# Minibinder mutations against shikimate kinase

A phenylalanine on a loop of shikimate kinase from Lactobacillales met both helices of this 63-residue minibinder, at a site that mixed aromatic and charged side chains.

Target sequence: MSLIVLIGAQAVGKMTVGKELEKIIDGKLLYNHQTIDLYADFLGFTKETFRLSDMTRRELFQSFVVNKKDNLTKSIIFTIMIGFSEAYDRQFLQEIAAIFLDADEEVYFVELVTDLETRIERNVGEDRLAAKPSKRNLDFSHNELITSHKKWRLVSLPGELEALEPRAKTMTIDNTHRTPEATARKIKETFHL

Starting binder: MTIEELIEYLEDTLEQVVGIVAGLKEEIAAGRGTPEIHDDLHFNEKLVLYLSEVIEELEMLLE

Here is the predicted structure of the unmutated complex.
Amino acid sequence: MSLIVLIGAQAVGKMTVGKELEKIIDGKLLYNHQTIDLYADFLGFTKETFRLSDMTRRELFQSFVVNKKDNLTKSIIFTIMIGFSEAYDRQFLQEIAAIFLDADEEVYFVELVTDLETRIERNVGEDRLAAKPSKRNLDFSHNELITSHKKWRLVSLPGELEALEPRAKTMTIDNTHRTPEATARKIKETFHL
Amino acid sequence: MTIEELIEYLEDTLEQVVGIVAGLKEEIAAGRGTPEIHDDLHFNEKLVLYLSEVIEELEMLLE
Repeated sequence: MSLIVLIGAQAVGKMTVGKELEKIIDGKLLYNHQTIDLYADFLGFTKETFRLSDMTRRELFQSFVVNKKDNLTKSIIFTIMIGFSEAYDRQFLQEIAAIFLDADEEVYFVELVTDLETRIERNVGEDRLAAKPSKRNLDFSHNELITSHKKWRLVSLPGELEALEPRAKTMTIDNTHRTPEATARKIKETFHL
Repeated sequence: MTIEELIEYLEDTLEQVVGIVAGLKEEIAAGRGTPEIHDDLHFNEKLVLYLSEVIEELEMLLE
């Protein structure tokens, strides 16, 4: 059994890659907003919503490693955005990895990296802008992506992700010029999933 | 609710959160930056990143 964590900033294609990986391995995708949206429907986008979402993730992962062969799938594919400058984010990543590793299960960290210009284009592509009545949000999304990349450090430094949890198997993949399908195949092949 | 309606809701929410971020930054610049205001700024800036990601992911479902 394993936990496969897809890590990256917004617009790097975490969910799209996760969906393609789900098609080719015995695993199920748990995407970042799935547990957040559950609580947000009742509580809004509040600090409590994010606390409950993280608690639910921990409880799910703990039950998954206990339930073993009774699980409907062999692996959880989990997508998340990590601010490497943030102690809470690093500790959360270490904590969810430890749930699996302390139970003698595998953990894989896959960091997706896309150049900043490509990430902005994926987030605010011209075809999407032409189809959207809410075009007024475009300039902010563009500026926020640039600001976020500078302030929150959403990309790890060389060796940092490996050092964060040395027991995990870690790869970084630049998917700027790769399809989601090709990225997922590379992940599967690299880790023999 | 349709995917289009959800996207519009999230875009409206994102616009409101952007306004909150701007207001908190003004409080800090005016010298009223308490630990609580800094914590709220931190949370709301992360929320902007989160909402931007969800909107992008939902837009991909529309194809």

All structures and outcomes here were computed, with the interface assessed in predicted complexes, and none was measured. Each mutant was built on and compared with the working design, the best so far, and only improvements were carried forward. Mutated residues belong to the binder and their contact partners to the target.

## L14R

L14, on the binder's first helix, only grazed target S141. L14R was expected to strengthen the complex and was kept. The arginine lay against target F140, probably because its longer chain could reach the ring.

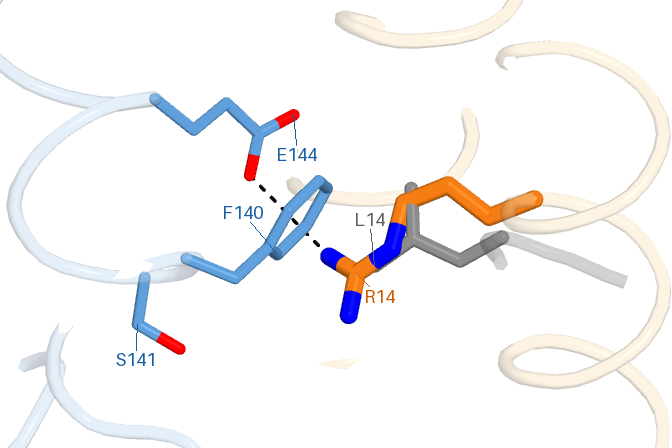
L14R with target F140, S141 and E144, showing the old side chain in gray, the new in orange and the target's residues in blue. Only one of the repeated predictions is pictured each time, with dashes for its possible hydrogen bonds; the text follows the consensus of the predictions, so the two can differ.

## Y50N, E57W and L61D

On the second helix, Y50 nestled among target H33, I36, F45 and F50. E57 touched M15 and hydrogen-bonded to H33, while L61 rested on M15 and K19. The prediction: a far worse binder. The mutant could not be placed reliably on the target, so contacts could not explain the loss.

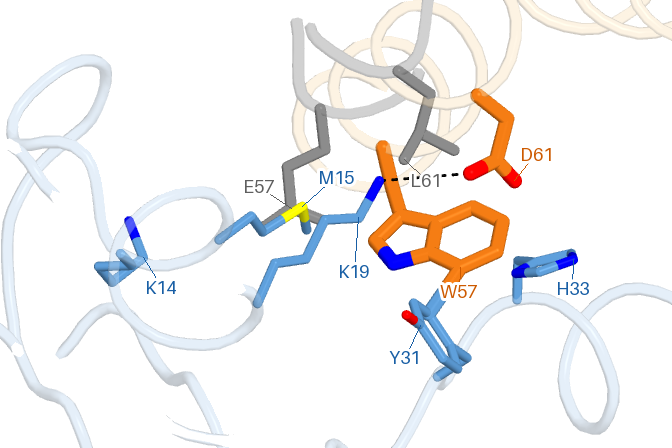
E57W and L61D with target K14, M15, K19, Y31 and H33.

## L58F

L58, on the second helix, brushed target H33. With L58F engineered in, the target was predicted to find an essentially unchanged partner. The ring settled against H33, apparently adding little.

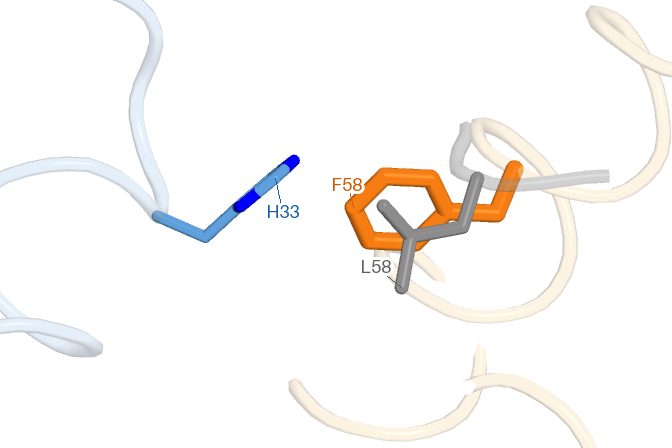
L58F beside target H33.

## E11D, E56Q and E57W

E11, on the first helix, had no steady partner. E56 touched target A11 and N123, and E57 met M15 and H33. Together these mutations were expected to weaken the complex greatly. D11 hydrogen-bonded to N137 and Q56 to the R122 backbone, while W57 covered M15, Y31 and H33 without the old hydrogen bond. Replacing an acid with a bulky ring may have hurt, but that mutation was not tested alone.

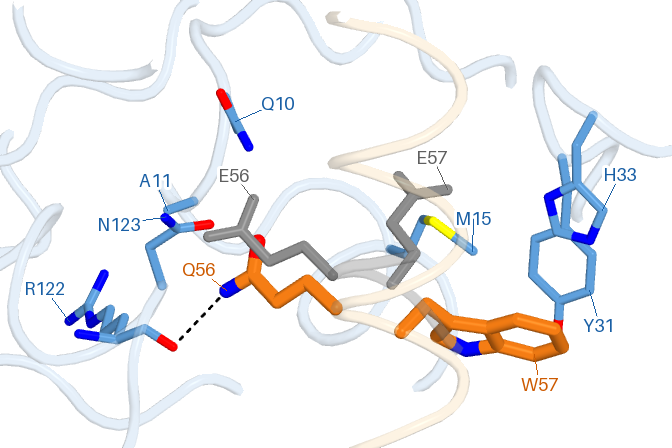
E57W and E56Q with target A11, M15, Y31, H33, R122 and N123.

## E8R

E8, on the first helix, made no lasting contact with the target. E8R: no real change in modelled binding. Arginine found no partner either, which probably explained why reversing the charge mattered so little.

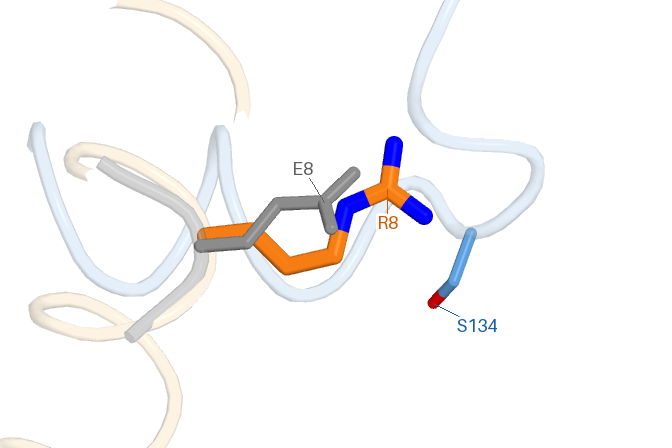
E8R with target S134.

## Y50N

This mutant changed only Y50, which sat among target H33, I36, F45 and F50. With Y50N, the target was predicted to find a far looser partner. Asparagine reached only F50, and the binder shifted, losing its E57 hydrogen bond to H33 despite new salt bridges to target R136. The large ring probably anchored the helix in a way a small polar group could not.

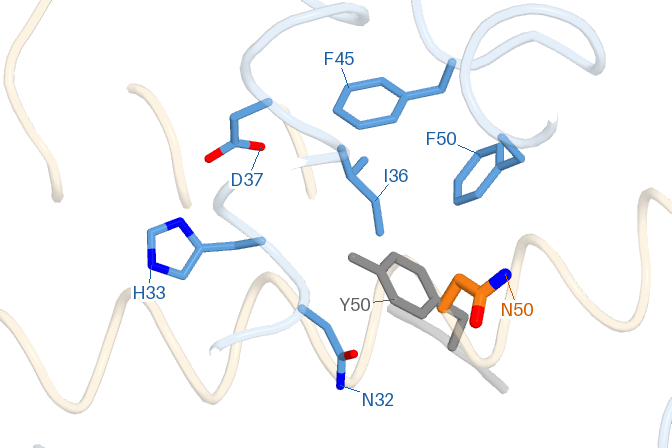
Y50N with target H33, I36, D37, F45 and F50.

## L49R

L49, midway along the second helix, lay against target M81, W152 and L154. L49R was expected to weaken the complex. Arginine kept M81 and W152 and formed a salt bridge with D89, but lost L154. Placing a charge in this greasy patch likely cost more than the bridge repaid.

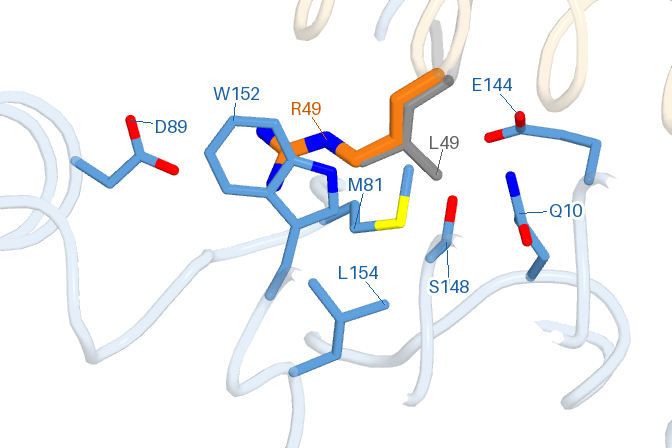
L49R with target M81, D89, W152 and L154.

## E53D

E53, a turn further along, formed a salt bridge with target K14, hydrogen-bonded to N32 and touched M81. E53D: a better binder by prediction, and the new working design. Aspartate kept K14 and M81 and traded N32 for Q10. Binder E57 gave up its hydrogen bond to H33 and engaged both the charge and the backbone of K14. The shorter acid may have let both carboxylates gather around that lysine.

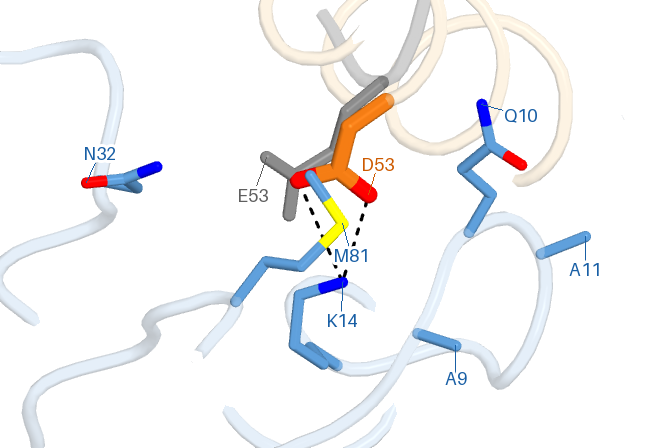
E53D with target Q10, K14, N32 and M81.

## L6R, E56A and E63Q

L6, on the first helix, and terminal E63 lacked steady contacts, while E56 touched target A11. With these mutations, the target was expected to find a tighter partner, and all three were kept. R6 formed a salt bridge with D37, A56 fitted against Q10 and A11, and Q63 stayed free. Binder E4, I7 and E11 also engaged target R128. Closer involvement of the first helix may have helped, though no single mutation could be credited.

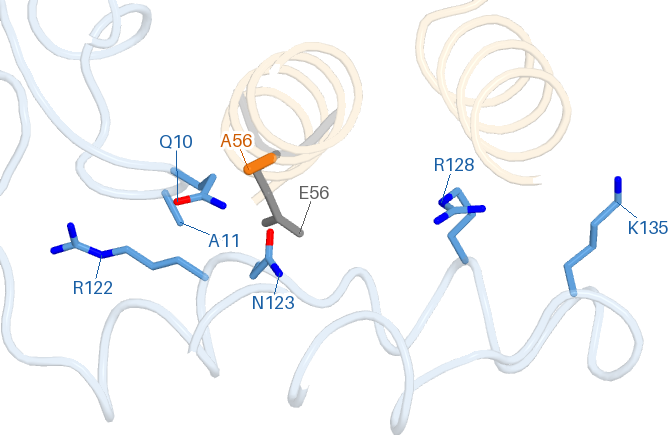
E56A with target Q10, A11, R122, N123 and R128.

## E57R

E57 now paired with target K14 and hydrogen-bonded to the backbone of K14 and M15. E57R was expected to weaken the complex severely. Arginine touched M15 and hydrogen-bonded to H33, but the salt bridge and backbone bonds vanished. This spot apparently favored a carboxylate, which can accept backbone hydrogen bonds and offset a lysine's charge.

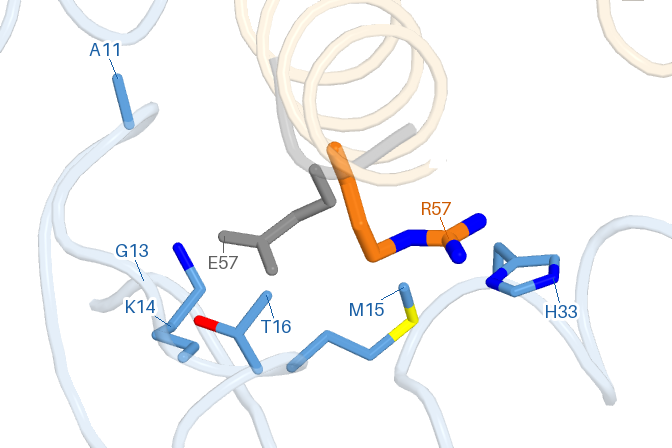
E57R with target K14, M15, T16 and H33.

## A56S

A56 sat against target Q10 and A11. A56S: about the same predicted binding. Serine kept both contacts and added a hydrogen bond to N123, which perhaps only repaid the cost of taking its hydroxyl out of water.

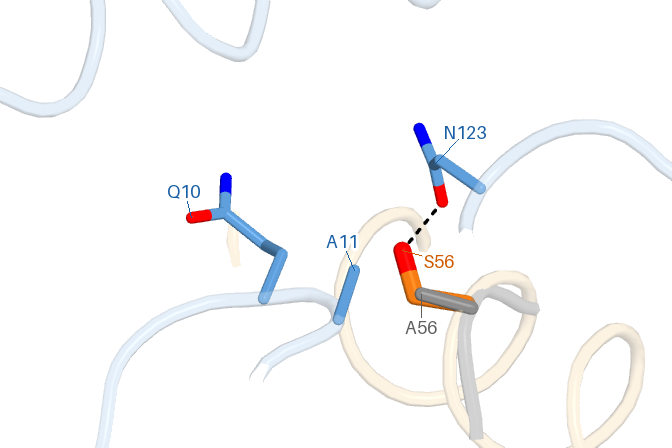
A56S with target Q10, A11 and N123.

## L51F

L51, on the second helix, leaned on target F45. With L51F, the target was predicted to find much the same partner. The new ring met F45, but binder L10 and T13 lost touch with it, suggesting an even trade.

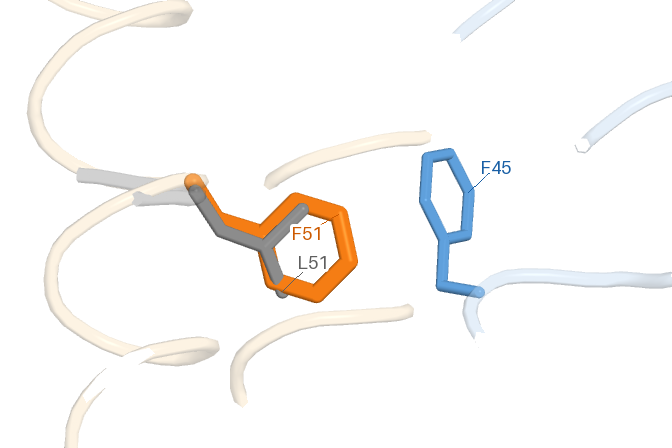
L51F beside target F45.

## R6K

R6 formed a salt bridge with target D37. R6K was expected to leave the complex about as stable. Lysine preserved the bridge, so either positive side chain seemed to serve.

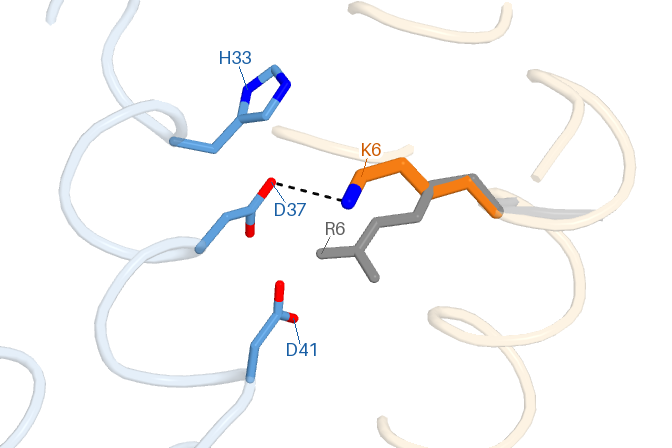
R6K with target H33, D37 and D41.

## F43S, E57A and M60Q

Along the second helix, F43 lay against target T46, K47 and F50, E57 held K14 and M15, and M60 touched A11, G13 and R122. The computed result: a worse binder. S43 only skimmed K47, A57 kept just its M15 packing, and Q60 touched R122 and hydrogen-bonded to the A11 backbone. Losing the ring and the acid probably both mattered, although their shares could not be separated.

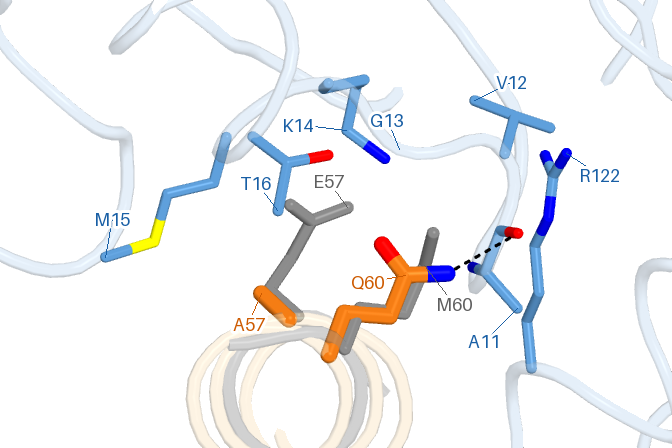
M60Q and E57A with target A11, G13, K14, M15 and R122.

## D40E, L49A and L61M

D40, early in the second helix, paired with target K47. L49 touched M81, W152 and L154, and L61 touched M15 and K19. With all three mutated, the target was expected to find a comparable partner. E40 kept the salt bridge, A49 exchanged its packing for a backbone hydrogen bond to Q10, and M61 additionally reached T16. Gains elsewhere may have masked a cost of trimming L49.

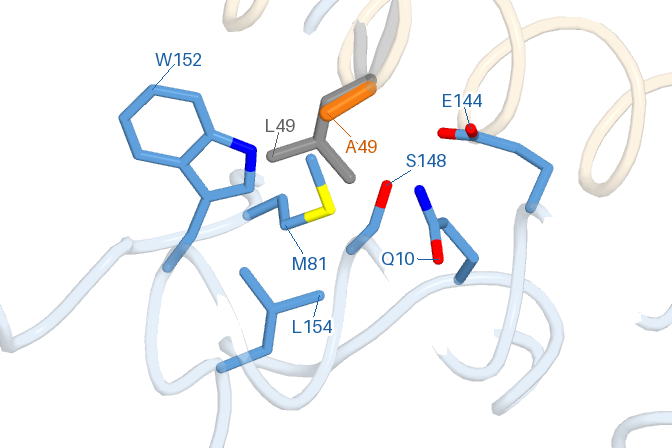
L49A with target Q10, M81, W152 and L154.

## L51I

L51 still rested on target F45. L51I was predicted to leave the complex essentially unchanged. Isoleucine made no steady contact, suggesting that this position contributed little.

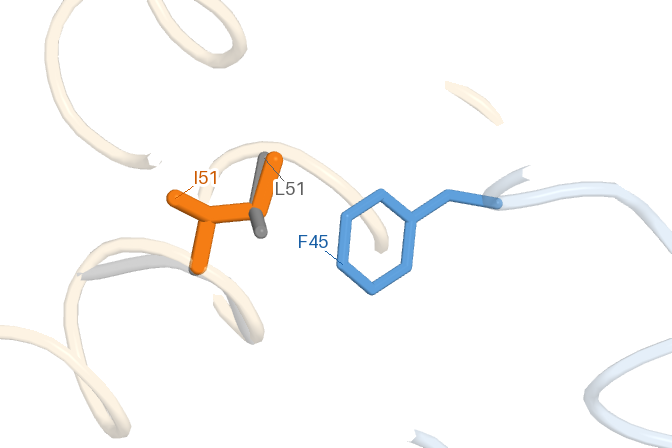
L51I beside target F45.

## F43W, A56T and E57L

F43 touched target T46, K47 and F50, A56 met Q10 and A11, and E57 held K14 and M15. The prediction: a much worse binder. W43 traded T46 for Y88, T56 touched A11 and R122 and hydrogen-bonded to N123, and L57 retained only its M15 packing. Loss of the acid was a plausible cause, as with E57R, though the other mutations may have contributed.

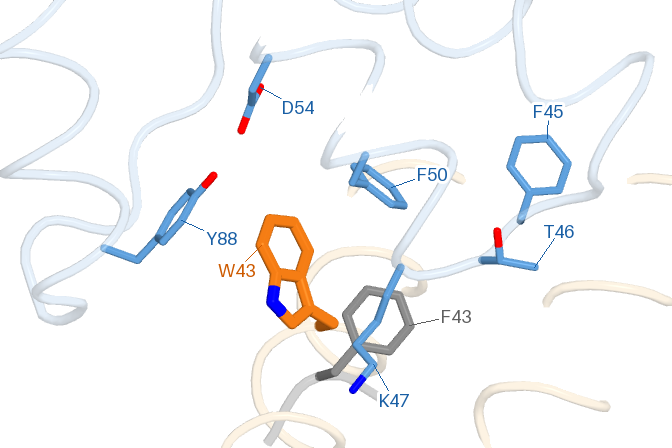
F43W with target T46, K47, F50 and Y88.

## The final design and what the target favored

The best design carried L6R, L14R, E53D, E56A and E63Q. It had a confidently modelled interface and was predicted to bind far better than the start.

Final sequence: MTIEERIEYLEDTREQVVGIVAGLKEEIAAGRGTPEIHDDLHFNEKLVLYLSDVIAELEMLLQ

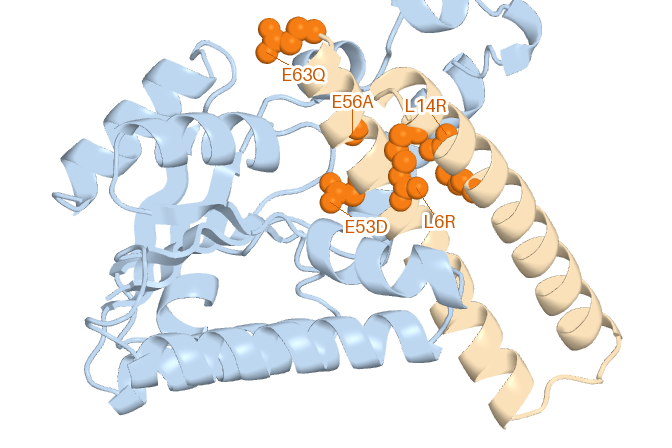
The final complex, with the target pale blue, the binder pale orange and side chains that differ from the start as orange spheres.

The predictions favored a second helix with two anchors: aromatic Y50 among target H33, I36, F45 and F50, and acidic E57 at target K14, supported by the shorter acid D53. Binder F43 and L49 supplied further hydrophobic packing, although F43 was never mutated alone and alanine at 49 was tolerated in combination. On the first helix, they favored arginine at 14 against target F140, and accepted either arginine or lysine at 6 opposite D37. Alanine or serine suited binder position 56, while 8, 51 and 58 tolerated the substitutions tried.

The predictions argued against shrinking Y50 to a small polar residue, putting arginine at 49, or giving up the acid at 57, since every mutant lacking that acid fared worse.